The target is a DUF488 domain-containing protein from Anaeromyxobacter, or possibly one domain of it. The site is made largely of loops, rich in proline, serine and arginine, with helices alongside.

Target sequence: MERARLFTVGYEGRTQAQLVLRLREAGVTRVLDVRASARSPRPGFSKAPLGRALAAEGFEYRHLPEAGNPFREEAARDLPGALARYREHLAARPEILTAVLEAAAGARTALLCAEANPRRCHRSVLAERLSEASPGLSVVHL

The binder is a 64-residue miniprotein with two helices.

Starting sequence: MPEYTLEELDTMLDALEEGEEEREAEARRRGESGGPTEEDRRADRLYNRLLDEYERQLFALMAQ

Co-folded model of the target and the binder:
């Protein structure tokens, strides 16, 4: 029995073109930006230019700041602690998981944030919680 | 006491991003190449200061 899939992706270490290629290789058509702040000092990766570039390549783009990690400053000094606080944050606000699942429904979807390594990013915690809430869901980190 | 609201910071950051794009386009049109001008450096310093404050306010609000 084939499972529903949810993808995640980070743009660190990738150009916009490389990001687009990786998303296409996975058959993704929708990108959900789960950064709390969708601004980057790296040109082309703030919300507006990234959204335009993805739309020009045929992807739907949507920013879901509520799924972001408010403990990002803490992660620089204590990554395990910051991720544990993010997990508690999700537990206290179950509507976040509902919003992500609703936004992902109906299309092959990737959750986007900056970090190259998903294990250093809140997206791994978010994906675990989504899998727990939706047992038929499998997660692929791109 | 914050000097600007999140909405004001968001608007200012948008404007700085647009201004950077305009300066890059103008430089390209004139055939200029090279490192940042003094105007670019001032804009970058302002952008980073406003971004730090924006994120500080945003993350605090989200953690409530």
């Amino acid at each position: 029995m084939e499972r529903a899939r949810l993808f995640t992706v980070g743009y660190e270490g990738r150009t916009q073109a490389q990001l687009v290629l990786r998303l296409r290789e996975a058959g993704v058509t929708r990108v959900l930006d789960v950064r709390a702040s969708a601004r980057s000092p790296r040109p082309g990766f703030s919300k507006a230019p990234l959204g335009r570039a993805l739309a020009a390549e045929g992807f739907e783009y949507r920013h879901l700041p509520e799924a972001g990690n408010p403990f990002r400053e803490e992660a620089a000094r204590d990554l395990p602690g910051a991720l544990a606080r993010y997990r508690e944050h999700l537990a206290a606000r179950p509507e976040i998981l509902t919003a992500v699942l609703e936004a992902a429904a109906g299309a092959r979807t990737a959750l986007l944030c900056a970090e190259a390594n998903p294990r250093r990013c809140h997206r791994s915690v978010l994906a675990e919680r989504l899998s727990e809430a939706s047992p038929g869901l499998s997660v692929v980190h791109l | 006491m914050p000097e600007y609201t999140l909405e004001e910071l968001d608007t200012m950051l948008d404007a700085l991003e647009e201004g950077e794009e305009e300066r890059e386009a103008e430089a390209r049109r004139r055939g200029e190449s090279g490192g940042p001008t003094e105007e670019d450096r001032r804009a970058d310093r302002l952008y980073n200061r406003l971004l730090d404050e924006y994120e500080r306010q945003l993350f605090a609000l989200m953690a409530q």

At the start, the binder's first helix offers acidic side chains to target R39 and R52, while its second lies along target R39, S37, A36, P70 and R72. Every swap is made in the binder, on the best design so far, and judged against that design. Nothing here is measured: structures and outcomes alike are computed.

True or false: the E20->Q + F59->Y variant is predicted to bind less tightly than the starting design? E20 has no steady target contact, and F59 rests on target A36, P70 and R72.

Prediction: False; it binds more tightly, and both swaps are carried forward. Y59 keeps the old contacts and also reaches target E73, while Q20 makes none. Tyrosine's added hydroxyl may suit the charged edge of this patch, though neither swap is tested alone.

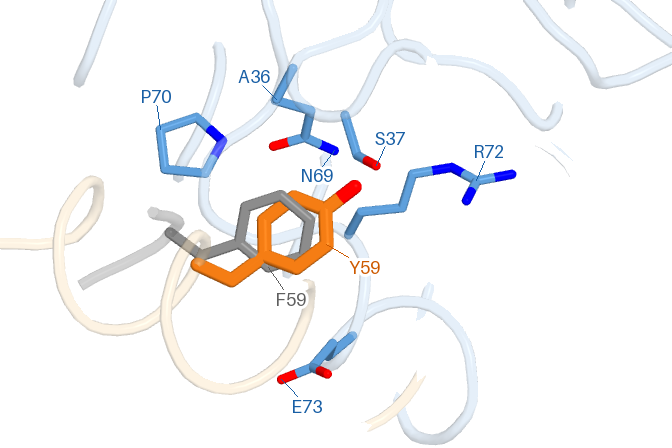
F59->Y beside target A36, P70, R72 and E73, with the old side chain gray, the new one orange and target residues blue. In every panel, a dashed line is a polar contact in that particular model; a bond that most other predictions lack is treated as absent in the text.

Weaker or stronger in the model: the binder with D10->K + A27->S + E32->D? D10 forms a salt bridge and a backbone hydrogen bond with target R39. A27 and E32 make no lasting contact.

Prediction: Stronger, and all three swaps stay. K10 puts a positive charge near target R39, which hardly explains a gain, and S27 and D32 stay clear of the target. Elsewhere, binder Q20 and E21 gain hydrogen bonds to the backbone of target P41 and G44, respectively, and E21 trades its salt bridge with target R52 for packing on P49. This closer fit may outweigh the lost charge pairs.

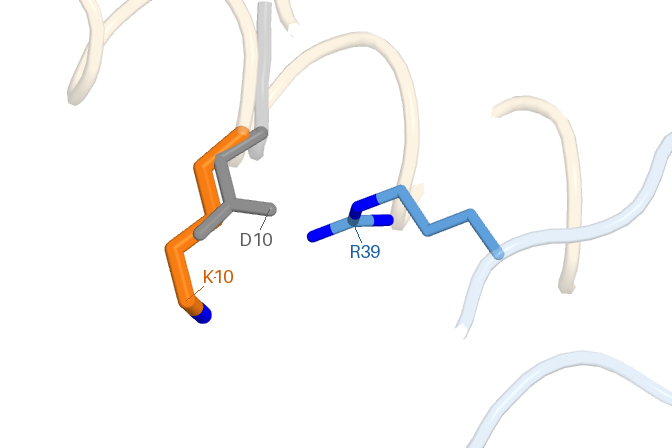
D10->K next to target R39.

After E24->M + D52->R, is the binder expected to attach better than before? E24, in the first helix, lies against target P43. D52, in the second, has no steady partner.

Prediction: No, it attaches far less well, and the swaps are dropped. The binder takes a different pose, with neither new side chain holding the target. The contacts do not reveal which swap is responsible.

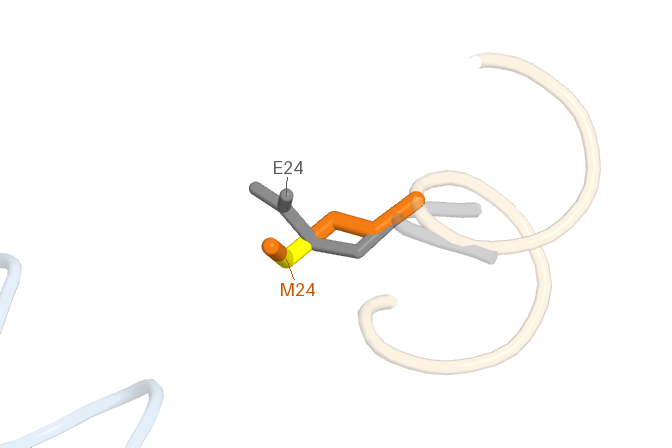
Overlay at E24->M, with no target residue near enough to draw.

What's the likely effect of E22->R + E24->M + D44->M? Of these acidic residues, only E24 touches the target, at P43.

Prediction: Likely a large loss in binding, so none is kept. The model finds no reliable placement for the binder. Losing three negative charges and adding a positive one could be unwelcome at an arginine-rich site.

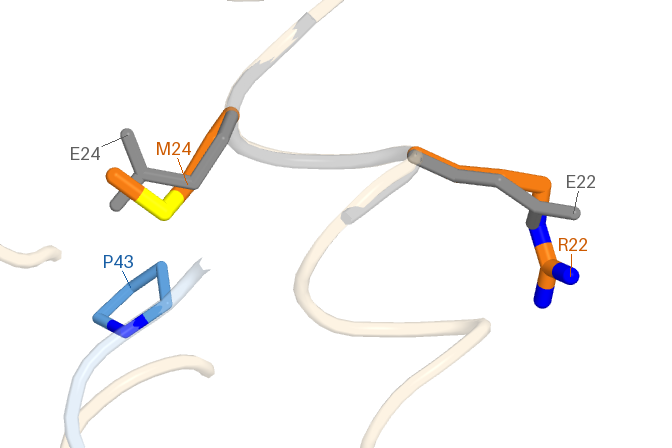
Overlay of E24->M and E22->R, with target P43.

Quick check on E22->R + E24->M + D52->R: predicted gain, loss, or wash? E24 leans on target P43, while E22 and D52 are off the interface.

Prediction: A large loss, and the variant is set aside. The pose shifts, and none of the new residues makes steady contact. Binder E21 loses its hydrogen bond to target G44, and binder Y47 lets go of target S40. Added positive charge is again a possible cause.

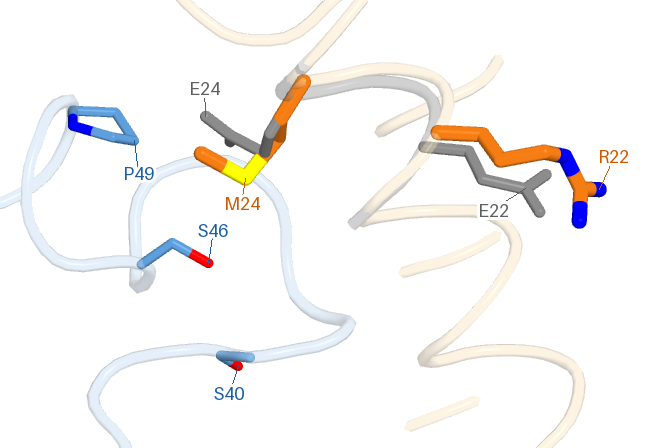
Overlay of E24->M and E22->R, with target S40, S46 and P49.

How does E24->Q + Y54->S + M62->K alter the modelled interaction? E24 meets target P43, Y54 covers target S37 and R39, and M62 sits against target A36, G68 and P70.

Prediction: The interaction is greatly diminished, with no trustworthy pose, and the swaps are discarded. Serine cannot cover what a tyrosine ring does, and lysine brings charge to a mostly nonpolar patch. Either could contribute.

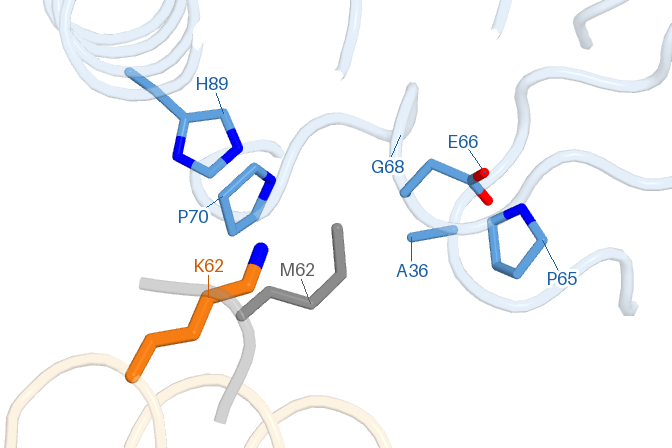
Overlay of M62->K, with target A36, G68 and P70.

True or false: the E22->R + E24->M variant is predicted to bind less tightly than the best design so far? E22 has no regular partner, and E24 rests on target P43.

Prediction: True, far less tightly, and it is not kept. Its pose is uncertain. This pair is enough to do harm without a swap at binder position 44 or 52, but its two members remain unseparated.

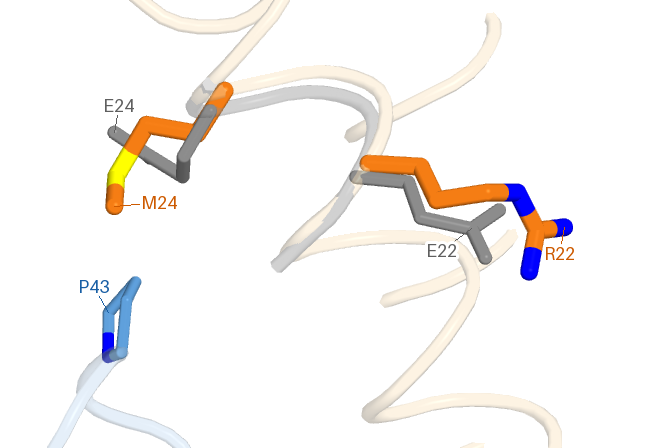
Overlay showing E24->M and E22->R together with target P43.

Weaker or stronger in the model: L13->K + E24->R + Y47->H? L13 lies against target R39, and E24 against target P43. Y47 packs on target S40 and P41 and hydrogen-bonds to S46 and the S40 backbone.

Prediction: Much weaker, with no dependable pose, so the swaps go. K13 would put more positive charge beside target R39, and the shorter histidine probably cannot span tyrosine's hydrogen-bonding partners.

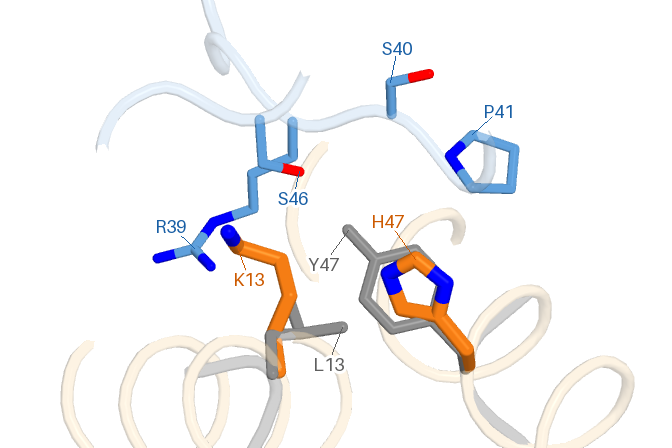
Overlay of Y47->H and L13->K, with target R39, S40, P41 and S46.

Is the binder expected to attach better after Q20->F + E55->H? Q20 hydrogen-bonds to the backbone of target P41 and touches P43. E55 packs against target S37 and hydrogen-bonds to it.

Prediction: No, far less well, and neither swap stays. The model cannot place the binder with confidence. Phenylalanine's side chain cannot form glutamine's hydrogen bond, and histidine may fit the target serine less well than a flexible carboxylate.

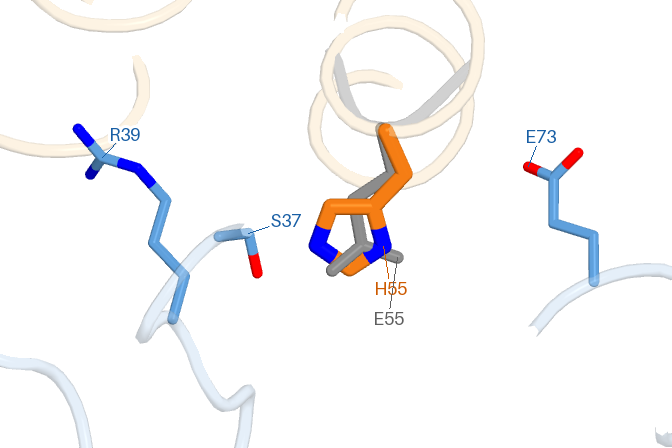
Overlay of E55->H, with target S37, R39 and E73.

What's the likely effect of E21->I + Y59->R? E21 hydrogen-bonds to the backbone of target G44 and packs on P49. Y59 lies across target A36, P70, R72 and E73.

Prediction: Likely a large loss, so the variant is dropped. No convincing pose emerges. Isoleucine has no polar group for the target backbone, and arginine would replace a flat ring with a like charge near target R72.

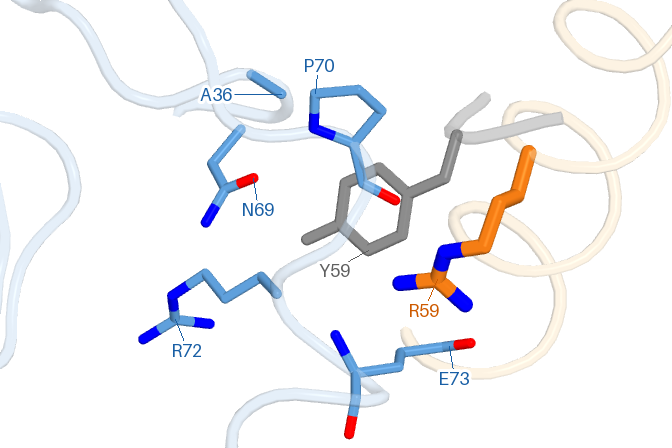
Overlay of Y59->R, with target A36, P70, R72 and E73.

Predicted gain, loss, or wash for K10->Y + D14->E? K10 sits near the like-charged target R39, and D14 forms a salt bridge with that arginine.

Prediction: A large loss, and both swaps are discarded. The binder docks differently, with Y10 on target P43 and E14 lacking a steady partner. Glutamate keeps the charge but is longer, which may spoil the salt bridge; alternatively, tyrosine may favor the other pose.

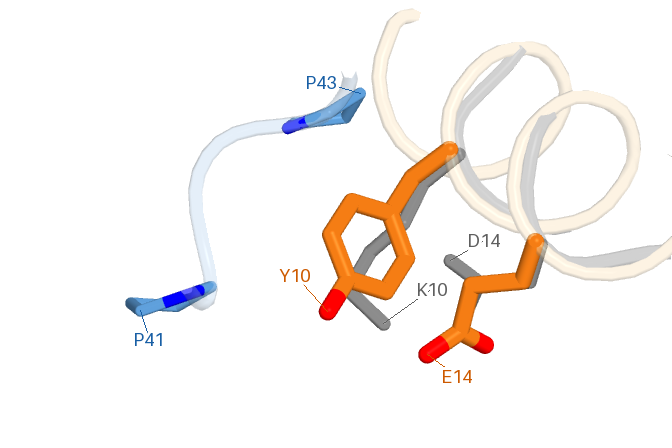
Overlay of K10->Y and D14->E, with target P41 and P43.

How does L13->H + E21->M + E55->N alter the modelled interaction? L13 touches target R39, E21 engages target G44 and P49, and E55 hydrogen-bonds to target S37.

Prediction: It is sharply diminished, the pose is unresolved, and nothing is kept. Methionine gives up the hydrogen bond to the target backbone, asparagine may fall short of the target serine, and histidine makes a nonpolar contact more polar.

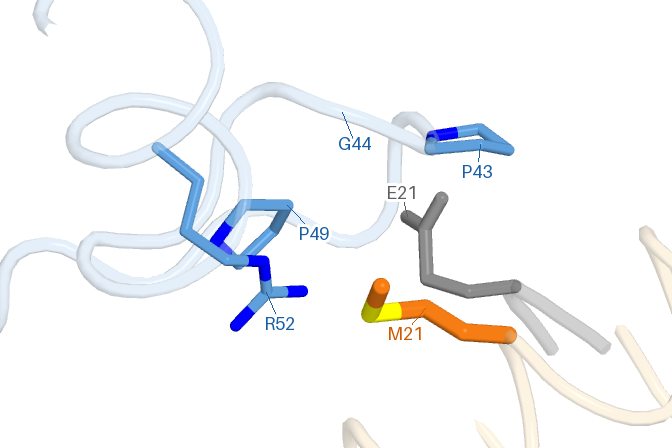
Overlay of E21->M, with target P43, G44, P49 and R52.

True or false: K10->D + L58->Y is predicted to weaken binding? K10 is close to target R39, and L58 nestles against target A36 and S37.

Prediction: True, greatly, and the variant is set aside without a credible pose. Aspartate at position 10 paired with target R39 in the starting design, so suspicion falls more on the tyrosine, which may be too bulky for leucine's place.

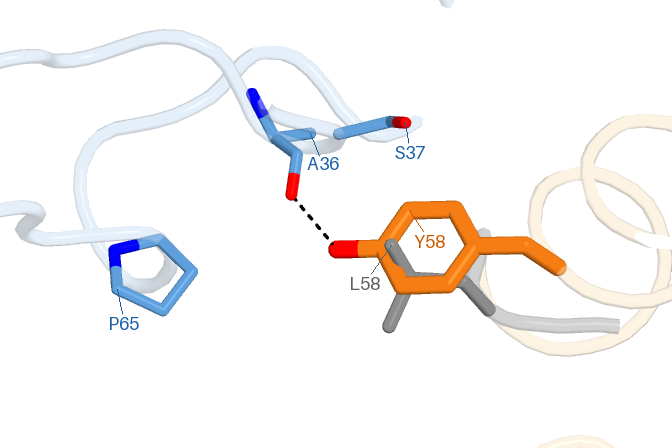
L58->Y near target A36, S37 and P65.

Weaker or stronger in the model: Y47->N + L51->Y? Y47 holds target S40, P41 and S46, and L51 presses on target R39.

Prediction: Much weaker, so neither swap stays. The binder has no reliable pose. Asparagine lacks the ring and reach of the residue it replaces, while a tyrosine at 51 may crowd the target arginine.

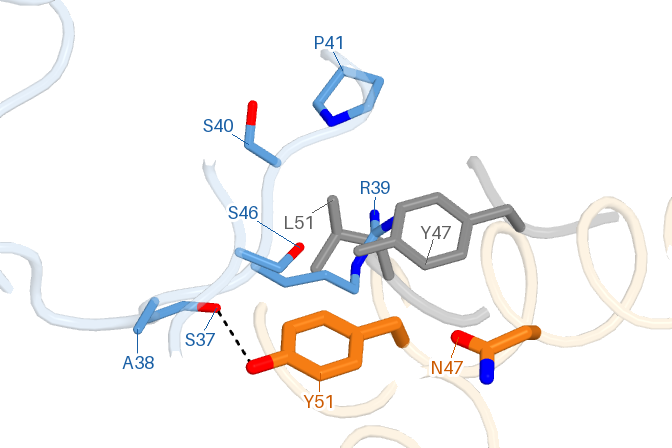
L51->Y and Y47->N near target R39, S40, P41 and S46.

Is attachment expected to improve after L13->D + D14->Q + E17->D + L51->W? L13 and L51 pack against target R39, D14 and E17 form salt bridges with it, and E17 also hydrogen-bonds to target S46.

Prediction: No, it becomes far worse, with no clear pose, and the swaps are dropped. The arginine's surroundings change in both shape and charge. An added acid at 13 apparently cannot make up for a neutral 14, a shorter 17 and a bulkier 51.

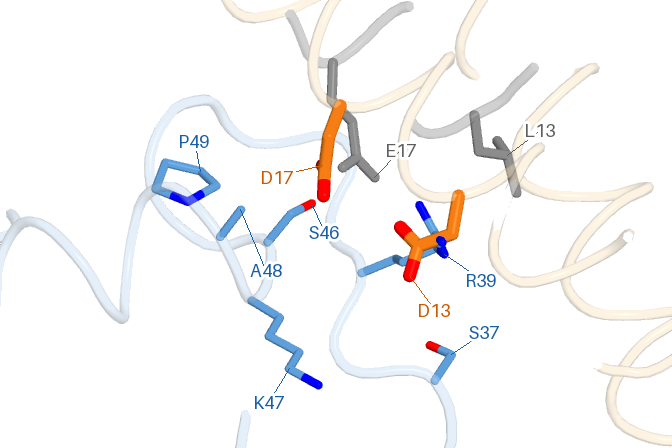
Overlay of E17->D and L13->D, with target S37, R39 and S46.

What's the likely effect of M1->P + E24->M + G35->E + D44->M? E24 touches target P43, and the others have no steady contact.

Prediction: Likely a gain, and all four swaps are carried forward. M24 packs on target P43 and M44 on target P41, while P1 and E35 make no steady contact. Binder E18 gains a salt bridge to target R52, and binder Q20 loses its hydrogen bond to target P41.

Methionine plausibly suits the nonpolar proline rings, though no swap is isolated. The earlier losses with M24 all included E22->R, D52->R or both, which suggests that those arginines were the trouble, or that P1 or E35 helps here.

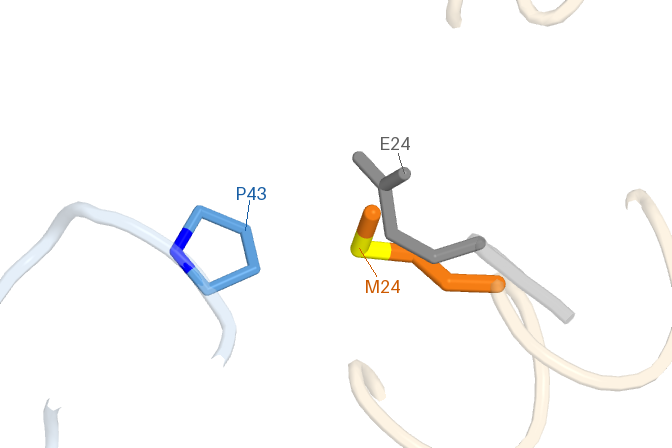
E24->M beside target P43.

Predicted gain, loss, or wash for M24->F + Y47->I + E55->Y? M24 rests on target P43, Y47 engages target S40, P41 and S46, and E55 hydrogen-bonds to target S37.

Prediction: A large loss, leaving the pose in doubt, and the variant is discarded. Isoleucine cannot supply tyrosine's hydrogen bonds, and the rings at 24 and 55 may fit poorly where flexible chains lay.

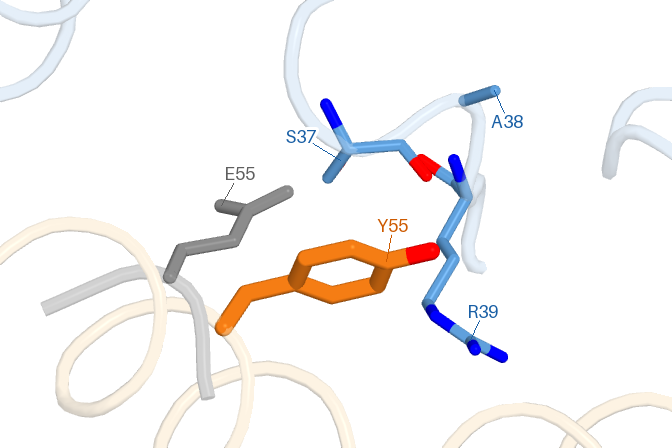
Overlay of E55->Y, with target S37, A38 and R39.

How does K10->Y + L13->Q + E21->A + Y59->E alter the modelled interaction? K10 and L13 flank target R39, E21 holds target G44 and P49, and Y59 covers target A36, P70 and R72.

Prediction: It is greatly diminished, with no dependable pose, and none of the swaps stays. Alanine removes a hydrogen-bonding side chain, and glutamate, although opposite in charge to target R72, probably cannot replace the ring's packing.

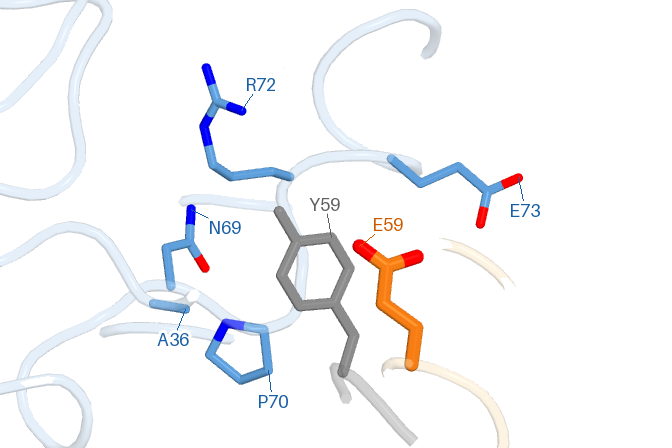
Overlay of Y59->E, with target A36, P70, R72 and E73.

The best design overall carries M1->P + D10->K + E20->Q + E24->M + A27->S + E32->D + G35->E + D44->M + F59->Y. It is predicted to bind far better than the start, with a confidently modelled interface.

Final sequence: PPEYTLEELKTMLDALEEGQEERMAESRRRGDSGEPTEEDRRAMRLYNRLLDEYERQLYALMAQ

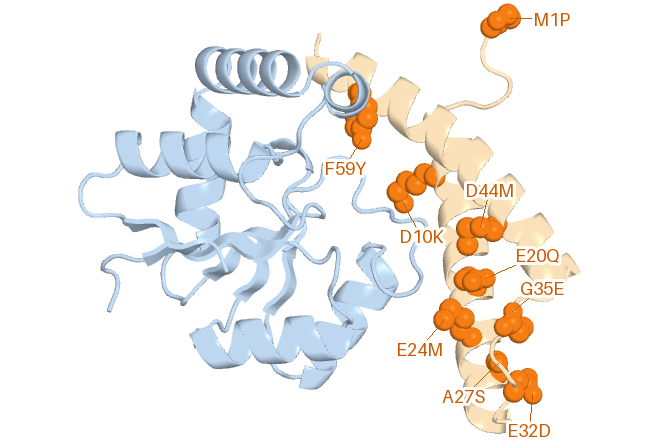
The final complex, with the target pale blue, the binder pale orange and side chains that differ from the start as orange spheres.

Because swaps always come in groups, the preferences at single positions are inferences. The predictions favor enclosing target R39 with acids at binder positions 14 and 17 and with nonpolar surface from binder L13, L51 and Y54. An acid at 10 is dispensable.

Along the neighboring target loop, they favor binder Y47 for packing and hydrogen bonding, and binder E21 and E55 for hydrogen bonds to target G44 and S37. Methionines at 24 and 44 can cover target P43 and P41, and binder E18 pairs with target R52. Around target A36 and P70, the favored set is binder L58, an aromatic ring at 59 and M62. The binder's last residues, A63 and Q64, add contacts with target F71 and R93.

The predictions argue against bulky rings at binder positions 51, 55 and 58, charged residues at 59 and 62, and replacing L13, E21 or Y47. They also caution against turning the acids at 22 and 52 into arginines, even though neither steadily touches the target.